# Tuning an antibody Fv against a NusA N-terminal domain

The target is a NusA N-terminal domain-containing protein from the Terrabacteria group: MDIDLSILRMLGREKEIKFEVLVEAIEQALLNAYLKTPGAYDQARAVVDRKTGHVVVWATEFDNDDNAIGEFEDT

The starting antibody Fv: VH: EVQLVESGGGLVQPGGSLRLSCAASGFTFSDYYMHWVRQAPGKGLEWVASISDDGSYTYYADSVKGRFTISADTSKNTAYLQMNSLRAEDTAVYYCARFDPGGYGYSSGQDYYWGQGTLVTVSS VL: DIQMTQSPSSLSASVGDRVTITCRASQSTSKPVAWYQQKPGKAPKLLIYSTYFLQSGVPSRFSGSRSGTDFTLTISSLQPEDFATYYCQQESVAYWTFGQGTKVEIK

The site spans a helical surface bearing Glu20, Val21, Glu24 and Glu27, strands bearing Arg45, Val47, Trp58 and Glu71, and loops bearing Lys18 and Lys51. Antibody residues are marked VH or VL and numbered sequentially along each chain; unmarked residues are the target's.

All structures and changes in binding here come from computation, not experiment. Each variant is built on, and compared with, the incumbent, the best design so far.

## 1. VH D53G + VH G105S

VH Asp53 forms a salt bridge with Lys51, and the VH Gly105 backbone hydrogen-bonds to Arg45. Predicted binding is essentially unchanged, so the starting design remains the incumbent. Neither replacement holds a steady contact, but VH Tyr33 and VL Ala94 gain packing on Glu20, perhaps compensating.

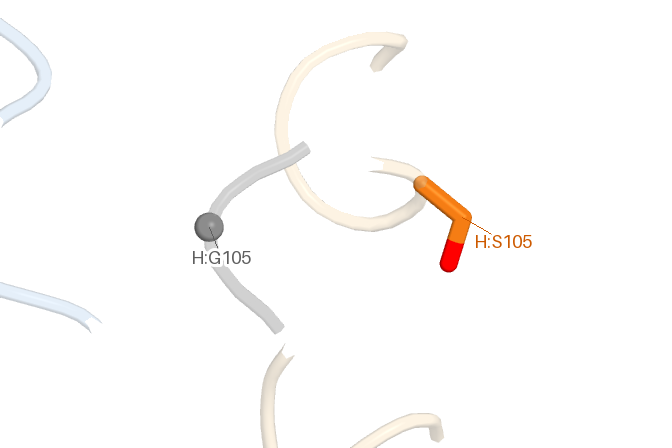
VH G105S, overlaid on the new pose, has no target residue close enough to draw; in the close-ups, old side chains are gray, new ones orange and target residues blue. Only one of the repeated predictions is pictured each time, with dashes for its possible hydrogen bonds; the text goes by what most predictions agree on, which may be fewer bonds.

## 2. VH Y33K + VL F53Q

VH Tyr33 hydrogen-bonds to Glu20, while VL Phe53 lies against Ala68, Gly70 and Glu71. The variant underperforms badly in silico and is dropped. It cannot be placed reliably on the target, so its contacts are unknown, and either substitution could be responsible.

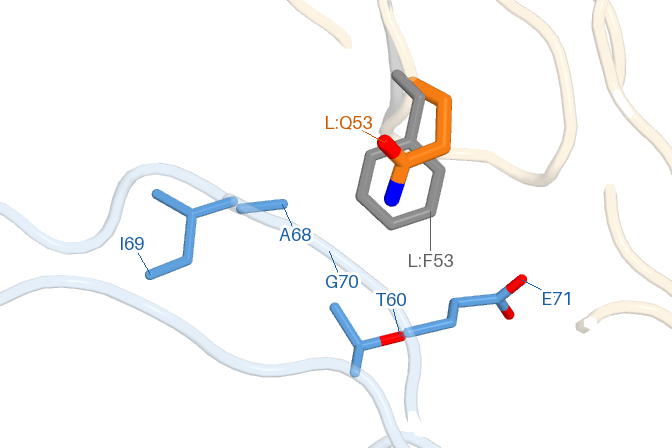
VL F53Q, overlaid on the earlier pose, beside Ala68, Gly70 and Glu71.

## 3. VH T58A + VH Y104G

VH Thr58 hydrogen-bonds to Lys18 through its backbone, and VH Tyr104 only grazes Val47. The modelled interaction holds about level, and the incumbent stays. VH Ala58 keeps the bond, which needs no particular side chain, and VH Gly104 brushes Arg45 and Trp58. The ring apparently contributes little in this pose.

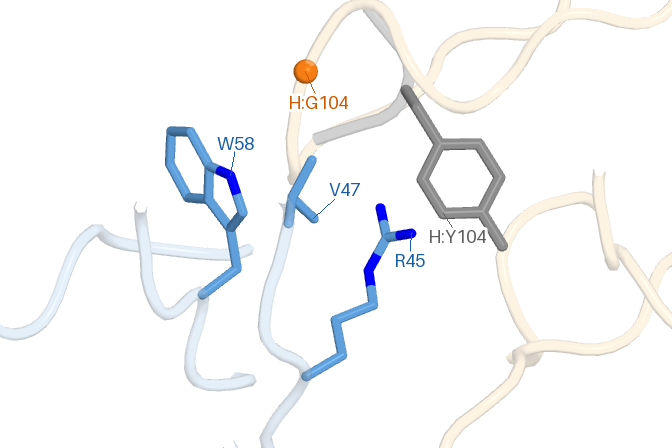
VH Y104G near Arg45, Val47 and Trp58.

## 4. VH D31N + VH D53S + VH Y106R + VL Y95P

VH Asp31 skims Lys51, with which VH Asp53 pairs; VH Tyr106 rests on Trp58, and VL Tyr95 on Val21. The result is a predicted loss, and none is kept. VH Asn31 and VH Arg106 preserve their predecessors' contacts, but VH Ser53 and VL Pro95 disengage. Since the salt bridge seemed expendable in variant 1, uncovering hydrophobic Val21 is a likelier cost.

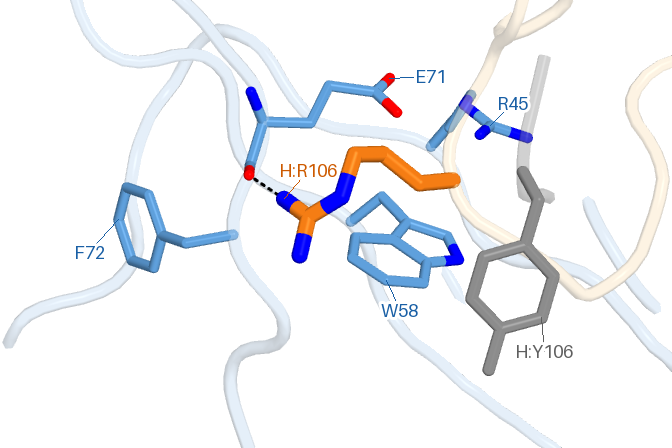
VH Y106R beside Arg45, Trp58 and Glu71.

## 5. VH Y106G + VL Y95F

The rings concerned are again VH Tyr106, on Trp58, and VL Tyr95, on Val21. This pair outperforms the starting design in silico and becomes the incumbent. VL Phe95 packs against both Glu20 and Val21. VH Gly106 makes only glancing contact, but VH Tyr104 now packs on Asp49 and Val55 and bonds to Trp58 through its backbone. Glycine may let CDR-H3 settle, although similar contacts arose in variant 4 without a gain.

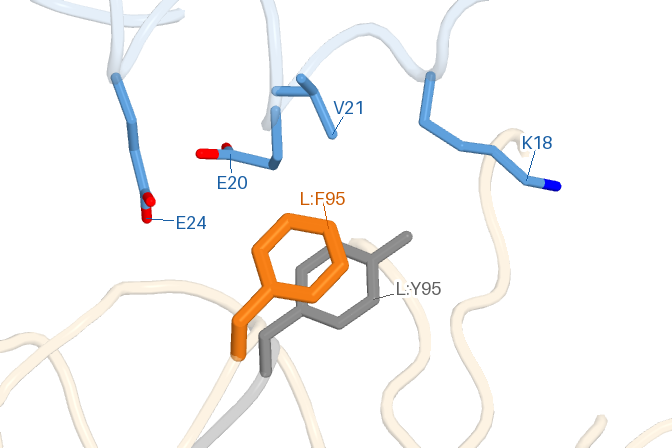
VL Y95F beside Glu20 and Val21.

## 6. VL S30I + VL Y52L

VL Ser30 hydrogen-bonds to Gln28 and touches Leu31; VL Tyr52 hydrogen-bonds to Gln43 and covers Thr60, Phe62 and Ala68. Predicted binding is weaker, so the incumbent stands. Both replacements still pack, but their hydrocarbon side chains cannot hydrogen-bond. The lost glutamine bonds may explain the decline, as may a vanished salt bridge between VH Asp31 and Lys51.

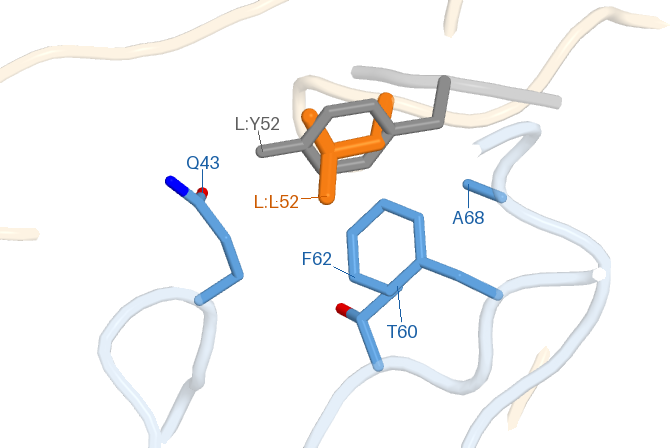
VL Y52L among Gln43, Thr60, Phe62 and Ala68.

## 7. VH T58Y + VL K31N + VL F53L + VL A94H

The VH Thr58 backbone bonds to Lys18, and VL Lys31 pairs with Glu27. VL Phe53 contacts Ala68, Gly70 and Glu71, and VL Ala94 contacts Glu20. The combination is expected to reduce affinity and is set aside. VL Leu53 keeps the packing, and VL Asn31 and VL His94 hydrogen-bond to Glu24. These gains apparently fail to offset losing the Lys18 bond, the Glu27 salt bridge and VL Phe95's packing.

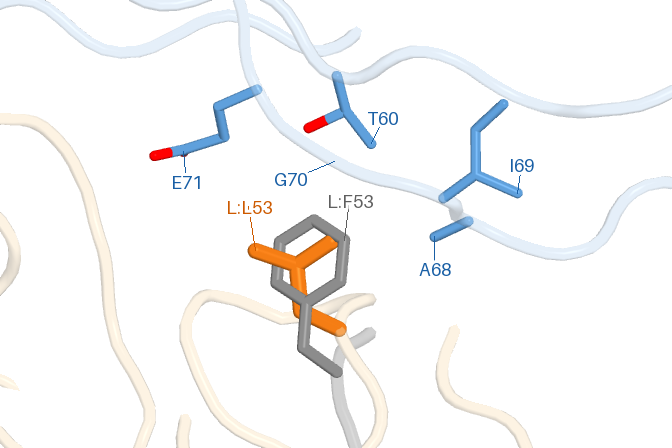
VL F53L against Ala68, Gly70 and Glu71.

## 8. VH Y57E + VL Y52S

VH Tyr57 hydrogen-bonds to Arg9 and leans on Phe19; VL Tyr52 bonds to Gln43 and covers Thr60, Phe62 and Ala68. No clear change in affinity is predicted, and neither substitution is adopted. VH Glu57 retains only the Phe19 contact. VL Ser52 packs less but, unlike leucine, still bonds to Gln43, suggesting that the hydroxyl matters more than the ring in this pose.

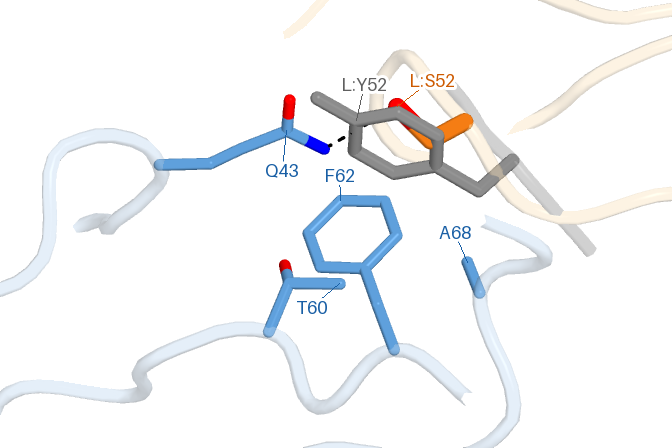
VL Y52S with Gln43 and Phe62.

## 9. VH Y59S + VL F53L

VH Tyr59 packs on Lys18 and Glu20 and hydrogen-bonds to the Glu20 backbone; VL Phe53 sits on Ala68, Gly70 and Glu71. The modelled interaction gets weaker, leaving the incumbent in place. VL Leu53 again preserves the packing, whereas VH Ser59 scarcely reaches Lys18. Serine is probably too short for tyrosine's role, even with VH Tyr57 taking over some packing.

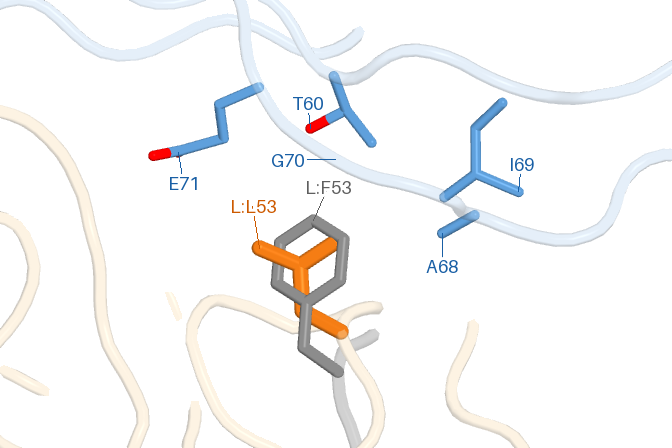
VL F53L beside Ala68, Gly70 and Glu71.

## 10. VH Y33H + VH Y59N + VL Y52D + VL F95Y

VH Tyr33 and VH Tyr59 both hydrogen-bond to Glu20, VL Tyr52 bonds to Gln43, and VL Phe95 covers Glu20 and Val21. A large predicted loss rules this variant out. No dependable binding geometry emerges. Disturbing so much around Glu20 at once is a plausible cause, but an untested one.

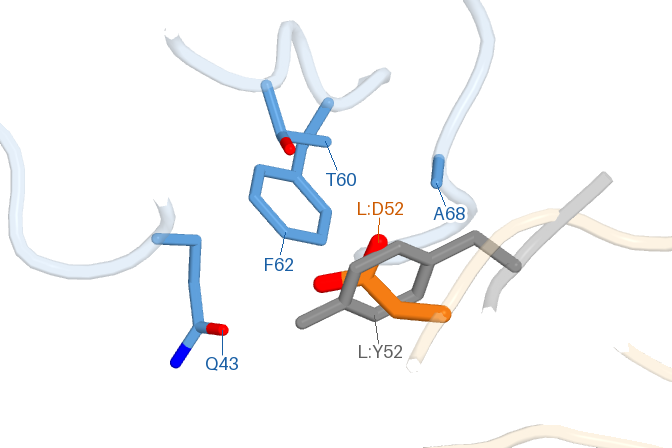
VL Y52D near Gln43, Thr60, Phe62 and Ala68.

## 11. VH Y104E + VL T29L + VL F53Y + VL A94K

VH Tyr104 packs on Asp49, His54, Val55 and Val56, its backbone bonded to Trp58. VL Thr29 grazes Gln28, VL Phe53 meets Ala68, Gly70 and Glu71, and VL Ala94 meets Glu20. Predicted binding is far weaker, and the incumbent is retained. The pose is too uncertain to interpret, though glutamate would seem ill suited to valines flanked by an aspartate.

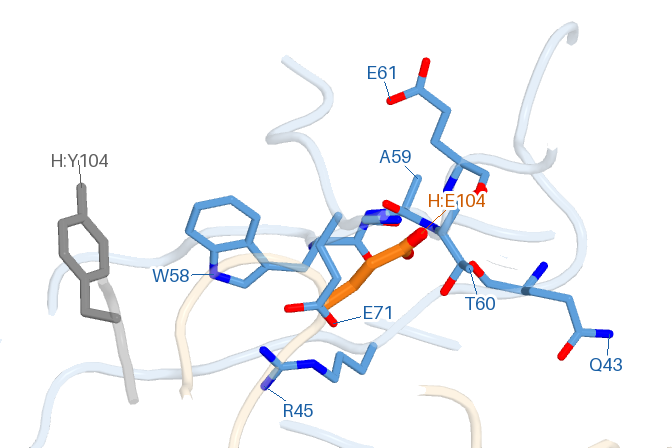
VH Y104E, overlaid on the earlier pose, near Arg45, Trp58 and Glu71.

## 12. VH S52D + VH Y104T

VH Ser52 has no lasting target contact, while VH Tyr104 spans Asp49, His54, Val55 and Val56 and bonds to Trp58. Together the substitutions give a predicted gain, and both are carried forward. VH Asp52 just reaches Arg9. VH Thr104 packs on Val47, Asp49 and Val56 and keeps the backbone bond. Its compact side chain may let the loop sit closer, since VH Pro101 now meets Lys51 and the VH Gly103 backbone bonds to Asp49.

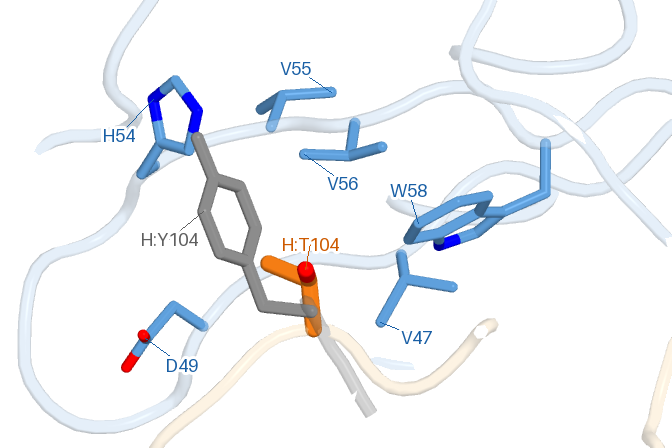
VH Y104T among Val47, Asp49, Val56 and Trp58.

## 13. VH G103Y + VH Y112I + VL F53R + VL S92T

VH Gly103 bonds to Asp49, and VH Tyr112 makes no steady contact. VL Phe53 now packs on Glu71, and VL Ser92 hydrogen-bonds to Glu24. This set is expected to enhance affinity and becomes the incumbent. VH Ile112 stays off the target, and the other replacements touch it only lightly. VH Asp100 replaces VH Asp53 as the salt-bridge partner of Lys51, but the contacts do not readily explain the gain.

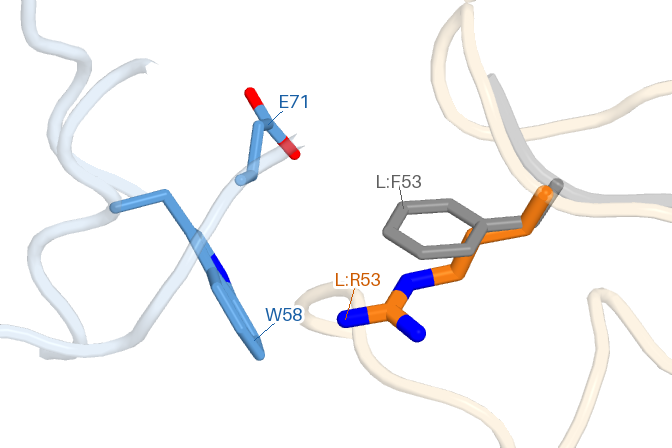
VL F53R near Trp58 and Glu71.

## 14. VH T104W + VL P32D

VH Thr104 packs on Val47 and Asp49 and bonds to Trp58; VL Pro32 rests against Arg45. The variant underperforms in silico and is not kept. VH Trp104 makes only marginal contacts, and the backbone bonds to Trp58 and from VH Pro101 to Arg50 disappear, suggesting excess bulk. VL Asp32 gains a salt bridge with Arg45, but nearby Glu71 may repel it.

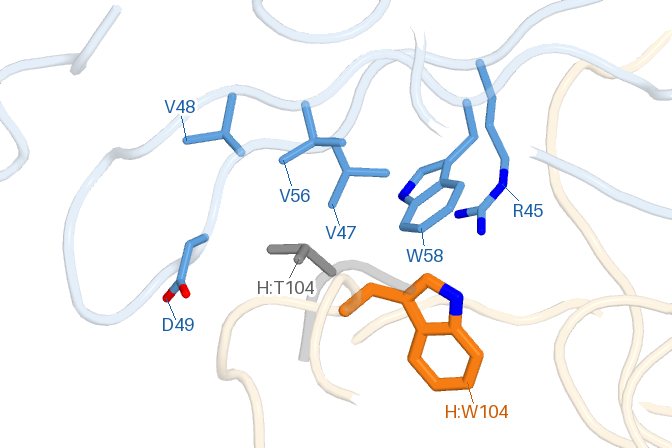
VH T104W near Arg45, Val47 and Trp58.

## 15. VH T104Y + VL T92S

Both substitutions restore starting residues. VH Thr104 contacts Val47, Asp49 and Trp58, while VL Thr92 merely brushes Glu24. Predicted binding weakens, and the incumbent holds. VL Ser92 regains its Glu24 bond, and VL Lys31 switches from Glu27 to Glu24. VH Tyr104 keeps only the Val47 contact, and VH Pro101 again loses its Arg50 bond. A large ring appears to fit poorly in this version of the loop.

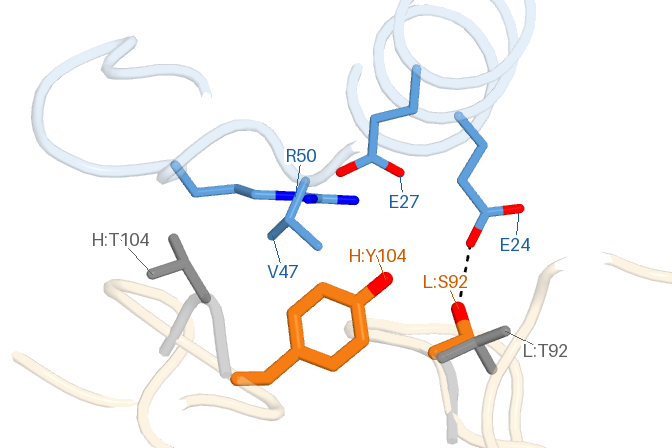
VH T104Y + VL T92S, overlaid on the new pose, with Glu24, Glu27, Val47 and Arg50.

## The resulting design

The best design overall is variant 13: VH: EVQLVESGGGLVQPGGSLRLSCAASGFTFSDYYMHWVRQAPGKGLEWVASIDDDGSYTYYADSVKGRFTISADTSKNTAYLQMNSLRAEDTAVYYCARFDPGYTGGSSGQDIYWGQGTLVTVSS VL: DIQMTQSPSSLSASVGDRVTITCRASQSTSKPVAWYQQKPGKAPKLLIYSTYRLQSGVPSRFSGSRSGTDFTLTISSLQPEDFATYYCQQETVAFWTFGQGTKVEIK

It carries VH S52D + G103Y + Y104T + Y106G + Y112I and VL F53R + S92T + Y95F. Its predicted binding is far stronger than the starting design's, and its interface is modelled with confidence.

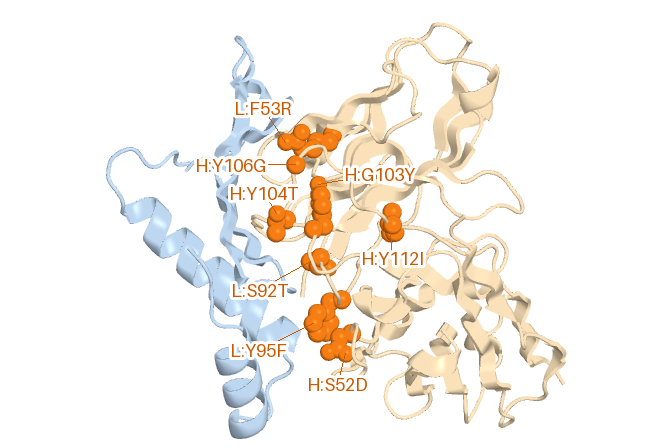
The final complex, with the target pale blue, the antibody pale orange and side chains that differ from the start as orange spheres.

## What the target wants

Because substitutions always came in groups, these preferences are inferences. On the helical side, the predictions favor tyrosines at VH 33 and VH 59 to pack and hydrogen-bond at Glu20, phenylalanine at VL 95 over Val21, and a positive charge at VL 31 for Glu27.

Along the strands, they favor compact threonine at VH 104 against Val47 and Asp49, with its backbone bonded to Trp58, and glycine at VH 106. VH Pro101 bonds to the Arg50 backbone, and VH Asp100 complements Lys51. VL Tyr52 ends up packed along Ala68 to Glu71, no longer bonded to Gln43.

The predictions argue against large rings at VH 104 in the final loop, acid beside Glu71 at VL 32, and short residues at VH 59. Above all, they discourage dismantling the aromatic cluster around Glu20 and Val21.